Scientist: The target is a helix-turn-helix transcriptional regulator from Cytobacillus, possibly just one domain of it.

Target sequence: MGDNVYGNTGVNLKVLRLKNGLTQKEVAAATGLSHRTISNLENNKNFPQRGNLAKLAKLYGVTVEEITEANRKVEAPLE

Starting nanobody, numbered sequentially along the chain: QVQLQESGGGLVQPGGSLRLSCAASGTISSINVLGWYRQAPGKERELVASIFSDGITNYAESVEGRFTISRDNVKNTLYLQMNSLKPEDTAMYYCRDVLGSSWGQGTQVTVSS

Computed backbone of the complex, before any changes:
Amino acid sequence: MGDNVYGNTGVNLKVLRLKNGLTQKEVAAATGLSHRTISNLENNKNFPQRGNLAKLAKLYGVTVEEITEANRKVEAPLE
Amino acid sequence: QVQLQESGGGLVQPGGSLRLSCAASGTISSINVLGWYRQAPGKERELVASIFSDGITNYAESVEGRFTISRDNVKNTLYLQMNSLKPEDTAMYYCRDVLGSSWGQGTQVTVSS
């Protein structure tokens, strides 16, 4: 079993954060998640809980499916 | 783009209260998440409170229970009510579209006896 069991979730989250110019601490504060949770999700260290992904999707203006989709190119959130 | 301008800062004693205002030049109802940041001298800027367009709010641990963020979409104004102020809250405060790219001038809050 390879690291791909999580799909592109960690990479997609990191790309979304960096495209928006945010630090992990800012994302944590904006979503009410811990900084450790953000770091772990971006590095595929924890299986992504749907509730946590929903908060991040809300922040970035995308769907949870956009975060977890393996073949989707993730862009900066549009208005 | 909507321009945001901070006001309401000042000098206050420990335990006191201040209410910061953030006036927008246009409609804020479509802005997904607005936030208040602060930066003390020699420290990194930090997001202390956020509010989503649907009204959900989040706070940094250092201010939870003491600060309240609110938005008025009719007046296009964001507020930060700061109670039980501590010297550690001394900083320049900024309001911002959390996903935006620009910063205002800020408003200074100084908590000192």

Colleague: The structures and the shifts in binding discussed here all come from computation, not measurement.

Scientist: What does N to Q at position 58, in the nanobody's CDR2, do?

Colleague: Predicted affinity decreases. The binder's N58 hydrogen-bonds to the backbone of target A30 and rests against A30, T31 and G32, where a helix runs into a loop. Glutamine carries the same amide one carbon farther out, which may overshoot that backbone. The variant's placement is too uncertain to confirm this, and the starting design stays as the baseline.

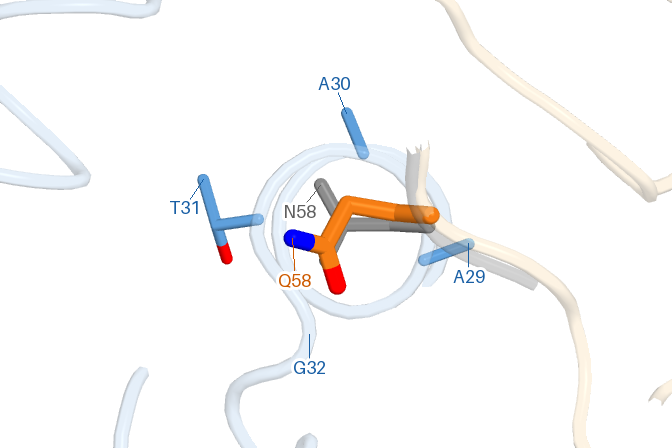
N to Q at binder position 58 beside target A29, A30, T31 and G32, with the old side chain gray, the new one orange and target residues blue. Each close-up shows one of several predicted models, with close polar atoms joined by dashes; the description keeps to bonds found in a majority of the models.

Scientist: And F to Y at position 52, also in CDR2?

Colleague: Predicted affinity increases. The binder's F52 lies against target K58 and L59. Tyrosine keeps those contacts and adds a hydrogen bond to the backbone of target A30, while binder S50 loses its own bond to that backbone. The likely benefit is that a single side chain now supplies both a ring for the nonpolar surface and a hydroxyl for the polar backbone. Y52 joins the baseline.

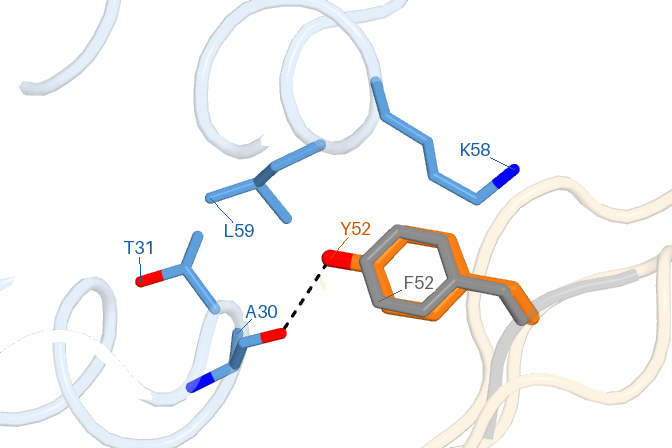
F to Y at binder position 52, with target A30, T31, K58 and L59.

Scientist: On that baseline, how does N to M at position 58 fare?

Colleague: It lowers predicted affinity. Methionine touches target T31 but gives up both the asparagine's hydrogen bond and its packing at A30. Nearby, binder I56 gains contact with target K58. In this setting, those contacts apparently do not make up for losing hold of A30, so the baseline keeps N58.

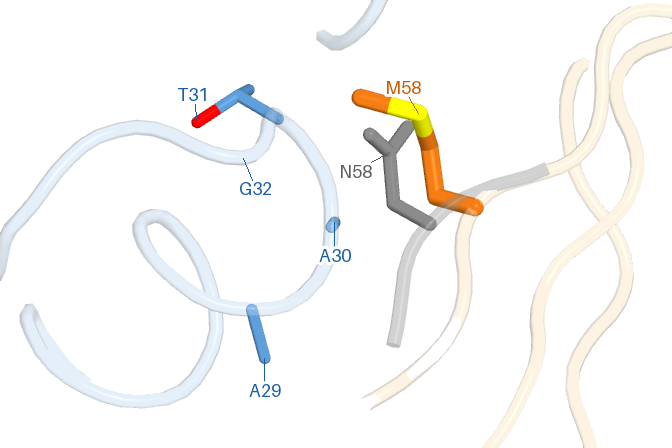
N to M at binder position 58, near target A29, A30, T31 and G32.

Scientist: Over in CDR1, what about N to D at position 32?

Colleague: Predicted affinity decreases sharply, and the variant cannot be placed reliably. The binder's N32 hydrogen-bonds to the backbone of target K58 and L59, near the end of a helix. Exposed carbonyls at such a site need a donor. Aspartate has nearly the same shape as asparagine, but it cannot donate and brings a negative charge, which probably explains the loss.

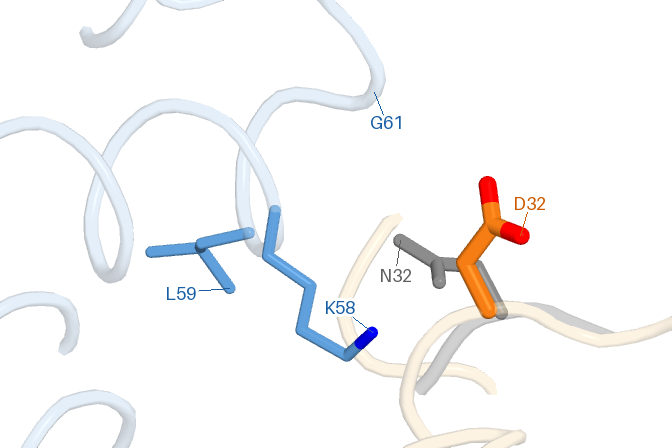
N to D at binder position 32, with target K58, L59 and G61.

Scientist: What follows from Y to E at position 52?

Colleague: A large decrease in predicted affinity. Glutamate might seem a natural partner for target K58, but it removes the ring that covers K58 and L59, along with the hydroxyl that reaches A30. No dependable arrangement emerges. My inference is that this spot needs contact with the lysine's hydrocarbon stem more than with its charge.

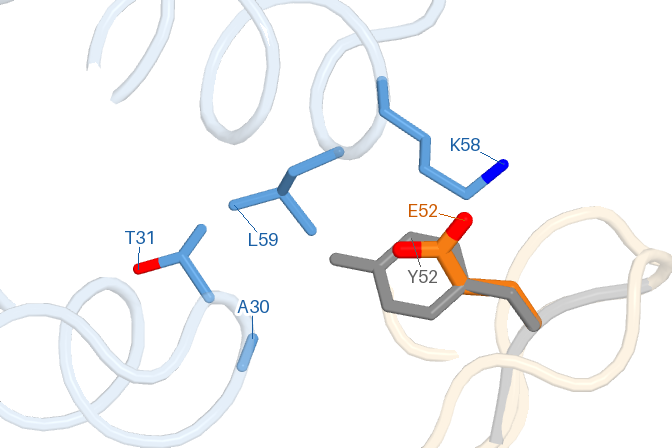
Y to E at binder position 52, overlaid on the earlier design's pose with target A30, T31, K58 and L59.

Scientist: In CDR3, how does L to R at position 99 turn out?

Colleague: Predicted affinity falls steeply. The binder's L99 sits against target N20 and L59. Arginine replaces a compact, nonpolar side chain with a long, charged one that is costly to shield from water. That may be the trouble, though the model gives no trustworthy position for it.

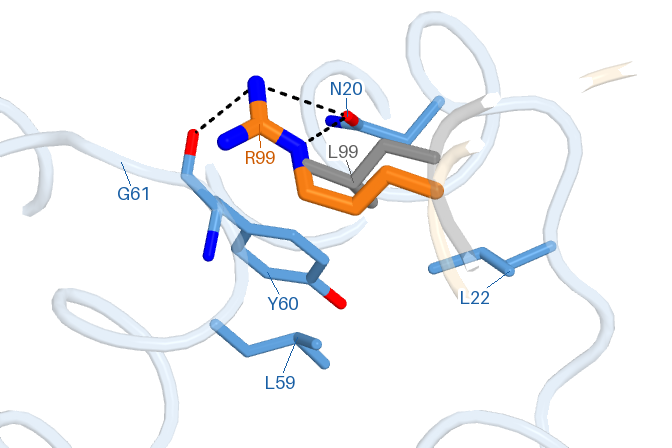
L to R at binder position 99, among target N20, L22, L59, Y60 and G61.

Scientist: Suppose the change is N to Q at position 32.

Colleague: Then predicted affinity drops a long way, and the binding geometry becomes uncertain. Glutamine can still donate hydrogen bonds, but its extra length may put the amide out of register with the backbone of target K58 and L59. Taken with the aspartate result, this suggests that both the chemistry and the reach of binder N32 matter.

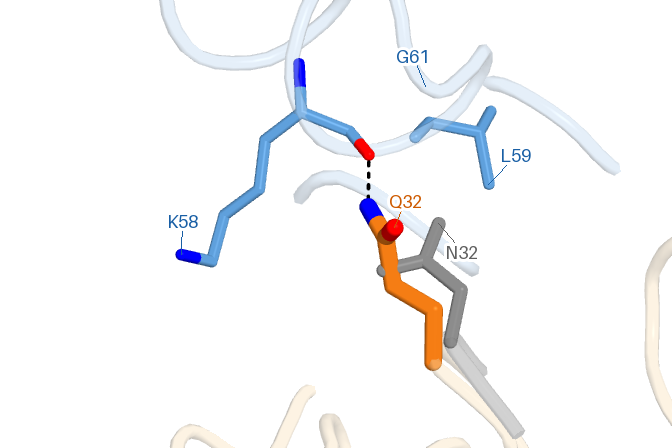
N to Q at binder position 32, shown with target K58, L59 and G61.

Scientist: Next door in CDR1, what does V to F at position 33 do?

Colleague: It brings a large decrease in predicted affinity. The binder's V33 only grazes target L59, but a light contact need not mean there is room to spare. A phenyl ring could crowd the interface or disturb the loop that carries N32. Without a reliable model of the complex, I cannot tell which.

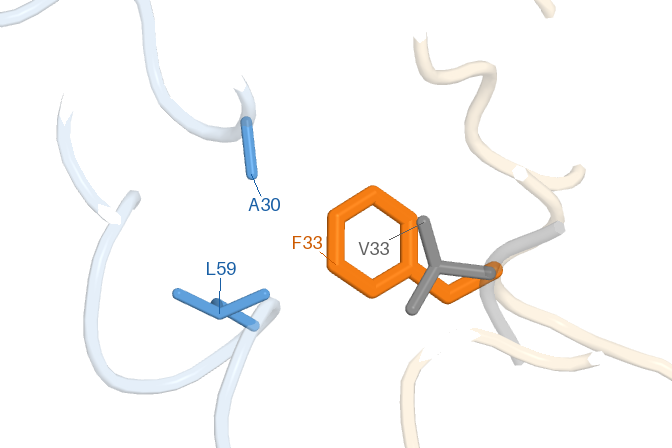
V to F at binder position 33, near target A30 and L59.

Scientist: How about V to T at position 98, in CDR3?

Colleague: Predicted affinity is much lower, with no convincing placement on the target. The binder's V98 lightly brushes target L22 and L59. Threonine is about the same size but swaps a methyl for a hydroxyl, which those leucine side chains cannot hydrogen-bond with. The position may need to be nonpolar, although such faint contacts hardly explain so large an effect.

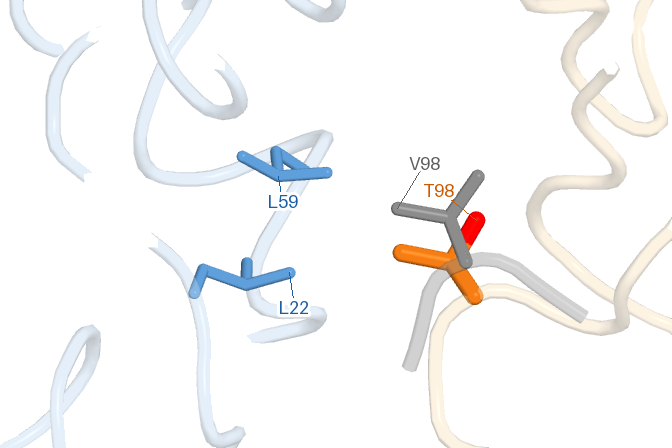
V to T at binder position 98, superimposed on the earlier design's pose with target L22 and L59.

Scientist: And Y to G at position 52?

Colleague: Predicted affinity decreases greatly. Glycine leaves no side chain to lie against target K58 and L59 or to bond with A30, and it can make CDR2 more flexible. Where the binder would sit is unclear, but the result fits the idea that the ring supplies an important part of the interface.

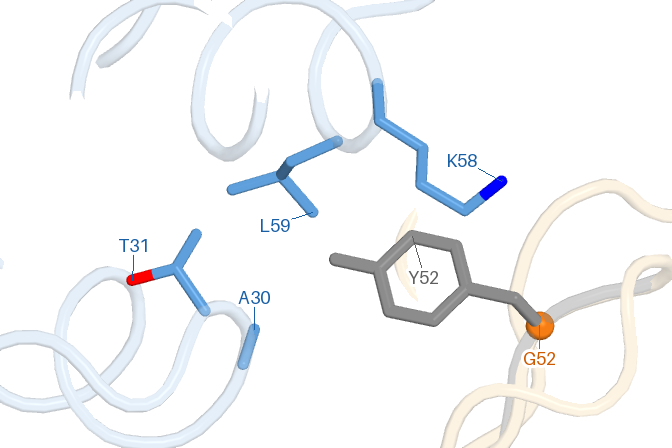
Y to G at binder position 52, laid over the earlier design's pose with target A30, T31, K58 and L59.

Scientist: What happens in the step with V to L at position 98?

Colleague: Predicted affinity increases. Where valine brushes target L22 and L59, leucine also reaches N20 and A30, though all these contacts remain light. A somewhat longer nonpolar side chain plausibly fills the space better, which agrees with the poor showing of polar threonine. The baseline now carries L98 along with Y52.

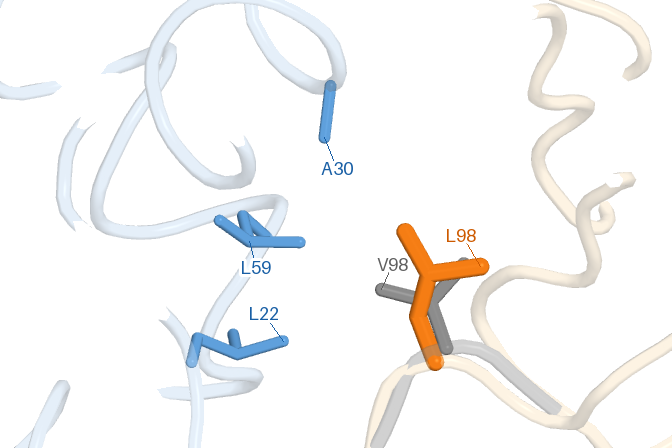
V to L at binder position 98, with target L22, A30 and L59.

Scientist: With that in place, what about L to W at position 99?

Colleague: There is a steep decrease in predicted affinity. In this baseline, binder L99 rests against target N20. Tryptophan is hydrophobic too, but far broader and more rigid, and the variant finds no well-defined fit. Since arginine also fares badly, the site may simply lack room for much more than leucine.

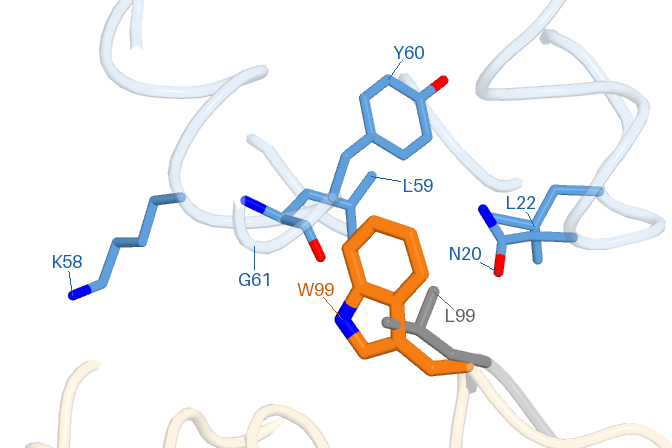
L to W at binder position 99, overlaid on the earlier design's pose with target N20, L22, K58, L59, Y60 and G61.

Scientist: How does Y to W at position 52 compare?

Colleague: Predicted affinity goes down by a wide margin. Yet tryptophan keeps the hydrogen bond to the backbone of target A30, still covers K58 and L59, and adds contact with T31, while binder N58 loses its contact with T31. These contacts do not explain the size of the drop. The larger ring may strain its surroundings, but that is a guess.

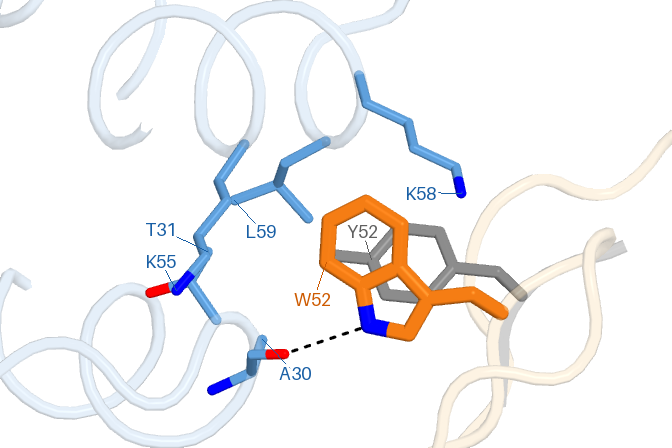
Y to W at binder position 52, among target A30, T31, K55, K58 and L59.

Scientist: What is the effect of S to H at position 50, in CDR2?

Colleague: A large loss of predicted affinity. The binder's S50 now makes only glancing contact with target A29 and A30. Alanines let a partner approach their helix closely, so an imidazole ring here could hold the two surfaces apart. That remains an inference, because the variant's orientation is unresolved.

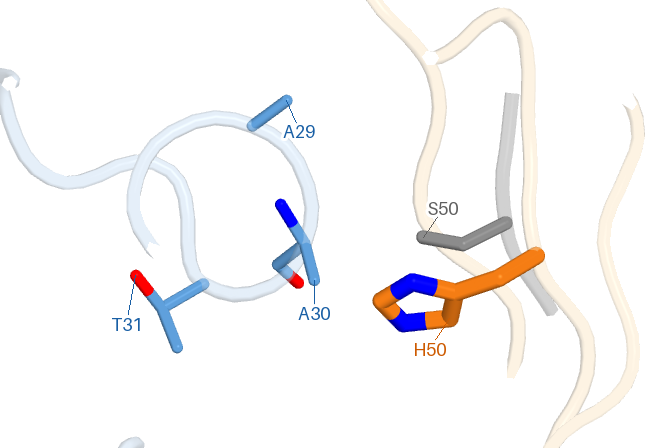
S to H at binder position 50, facing target A29, A30 and T31.

Scientist: Farther along CDR2, what does I to S at position 56 do?

Colleague: Predicted affinity stays about the same. The binder's I56 just skims target K58, whereas serine forms a hydrogen bond with it. An exposed lysine already bonds well with water, so a new partner may bring little net gain. The baseline keeps I56.

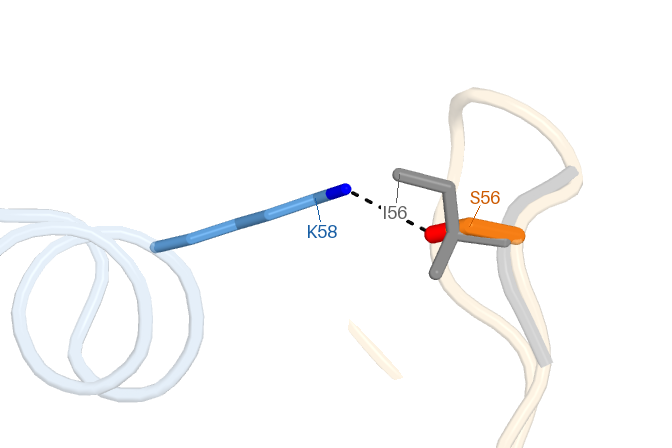
I to S at binder position 56, beside target K58.

Scientist: And Y to S at position 52?

Colleague: Predicted affinity decreases heavily, and the modelled complex is unreliable. Serine retains a hydroxyl, but is probably too short to bring it to target A30, and it has no ring for K58 and L59. Across the variants here, a single aromatic ring seems to fit best, preferably with a hydroxyl at its tip.

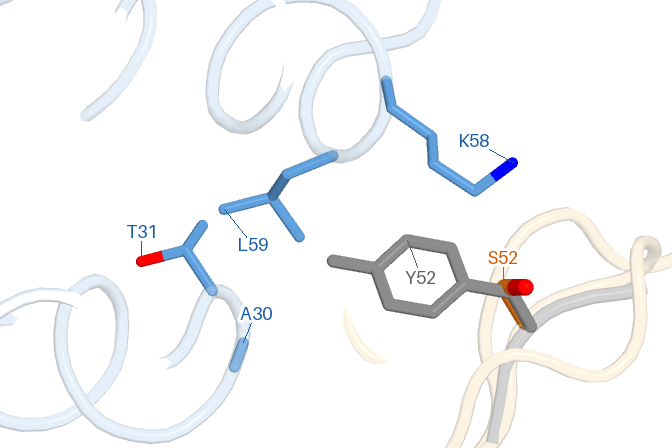
Y to S at binder position 52, superimposed on the earlier design's pose with target A30, T31, K58 and L59.

Scientist: What comes of D to Y at position 54, in the same loop?

Colleague: Predicted affinity ends up far lower. The binder's D54 forms a salt bridge with target K58, and tyrosine removes the negative charge while adding bulk. The variant has no credible docking arrangement to inspect, but the likely lesson is that this lysine favors an acidic partner at its tip as well as a ring along its stem.

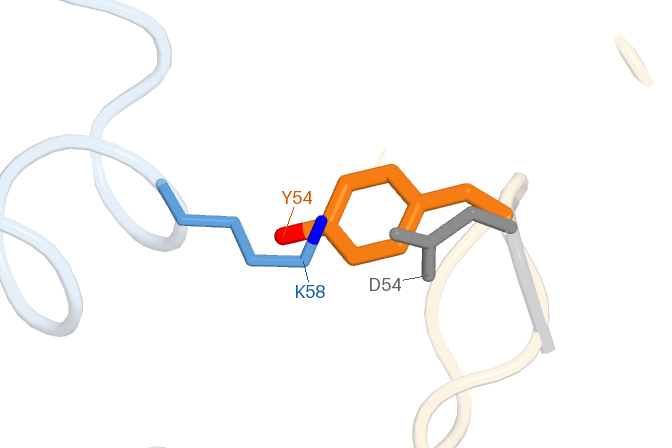
D to Y at binder position 54, next to target K58.

Scientist: What about N to M at position 58 again, now that the baseline has L98?

Colleague: This time predicted affinity increases, and M58 is carried forward. Methionine again gives up the hydrogen bond to the backbone of target A30, but now it lies against both A30 and T31, whereas earlier it reached only T31. The two backgrounds differ only at binder position 98, so leucine there may shift the fit enough for nonpolar packing to outweigh the lost bond.

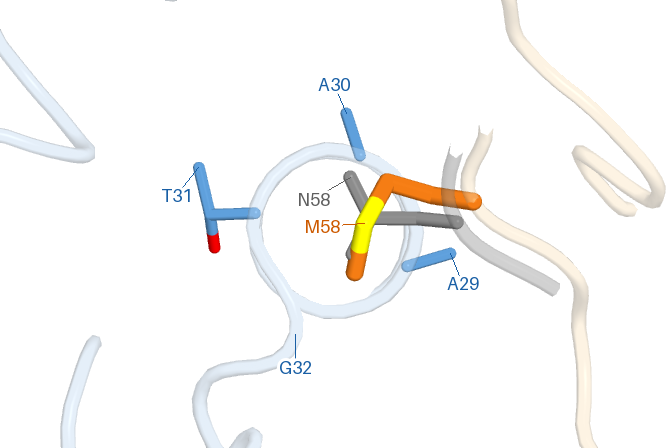
N to M at binder position 58 in the L98 background, with target A29, A30, T31 and G32.

Scientist: Which design comes out best overall?

Colleague: The one combining F to Y at position 52, V to L at position 98 and N to M at position 58. Its predicted affinity is far higher than the starting design's, and its interface is modelled with confidence.

Its sequence is: QVQLQESGGGLVQPGGSLRLSCAASGTISSINVLGWYRQAPGKERELVASIYSDGITMYAESVEGRFTISRDNVKNTLYLQMNSLKPEDTAMYYCRDLLGSSWGQGTQVTVSS

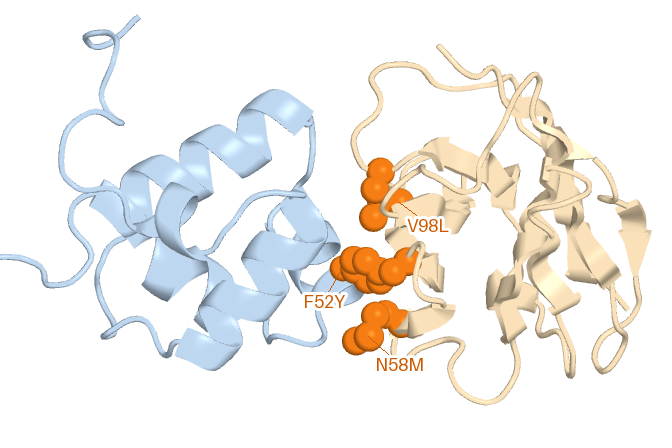
The whole final complex, with the target pale blue, the binder pale orange and the side chains that differ from the start as orange spheres.

Scientist: So what does this target want from a binder?

Colleague: The predictions favor a close fit around target A30, K58 and L59. On the binder, that means a short amide at position 32 for the backbone of K58 and L59, tyrosine at 52 to cover those residues and bond to A30, and aspartate at 54 for the lysine's charge. In CDR3, leucine is preferred at 98 and at 99, where it meets target N20 and Y60 in the final model. Methionine at 58 suits target A30 and T31, but is favored only alongside L98.

The framework contributes too, although no step tests it. In the final model, binder Y37 and L47 rest against target E26, with L47 also covering A29 and A30. Binder E44 forms a salt bridge with target K25, while binder R45 forms one with E26 and hydrogen-bonds to the backbone of G21.

The predictions disfavor large side chains at binder positions 33, 50 and 99, an acid or a longer amide at 32, glutamine at 58, polar threonine at 98, tyrosine in place of the acid at 54, and either removing or enlarging the ring at 52. Position 56 tolerates serine, but its added hydrogen bond brings no predicted gain.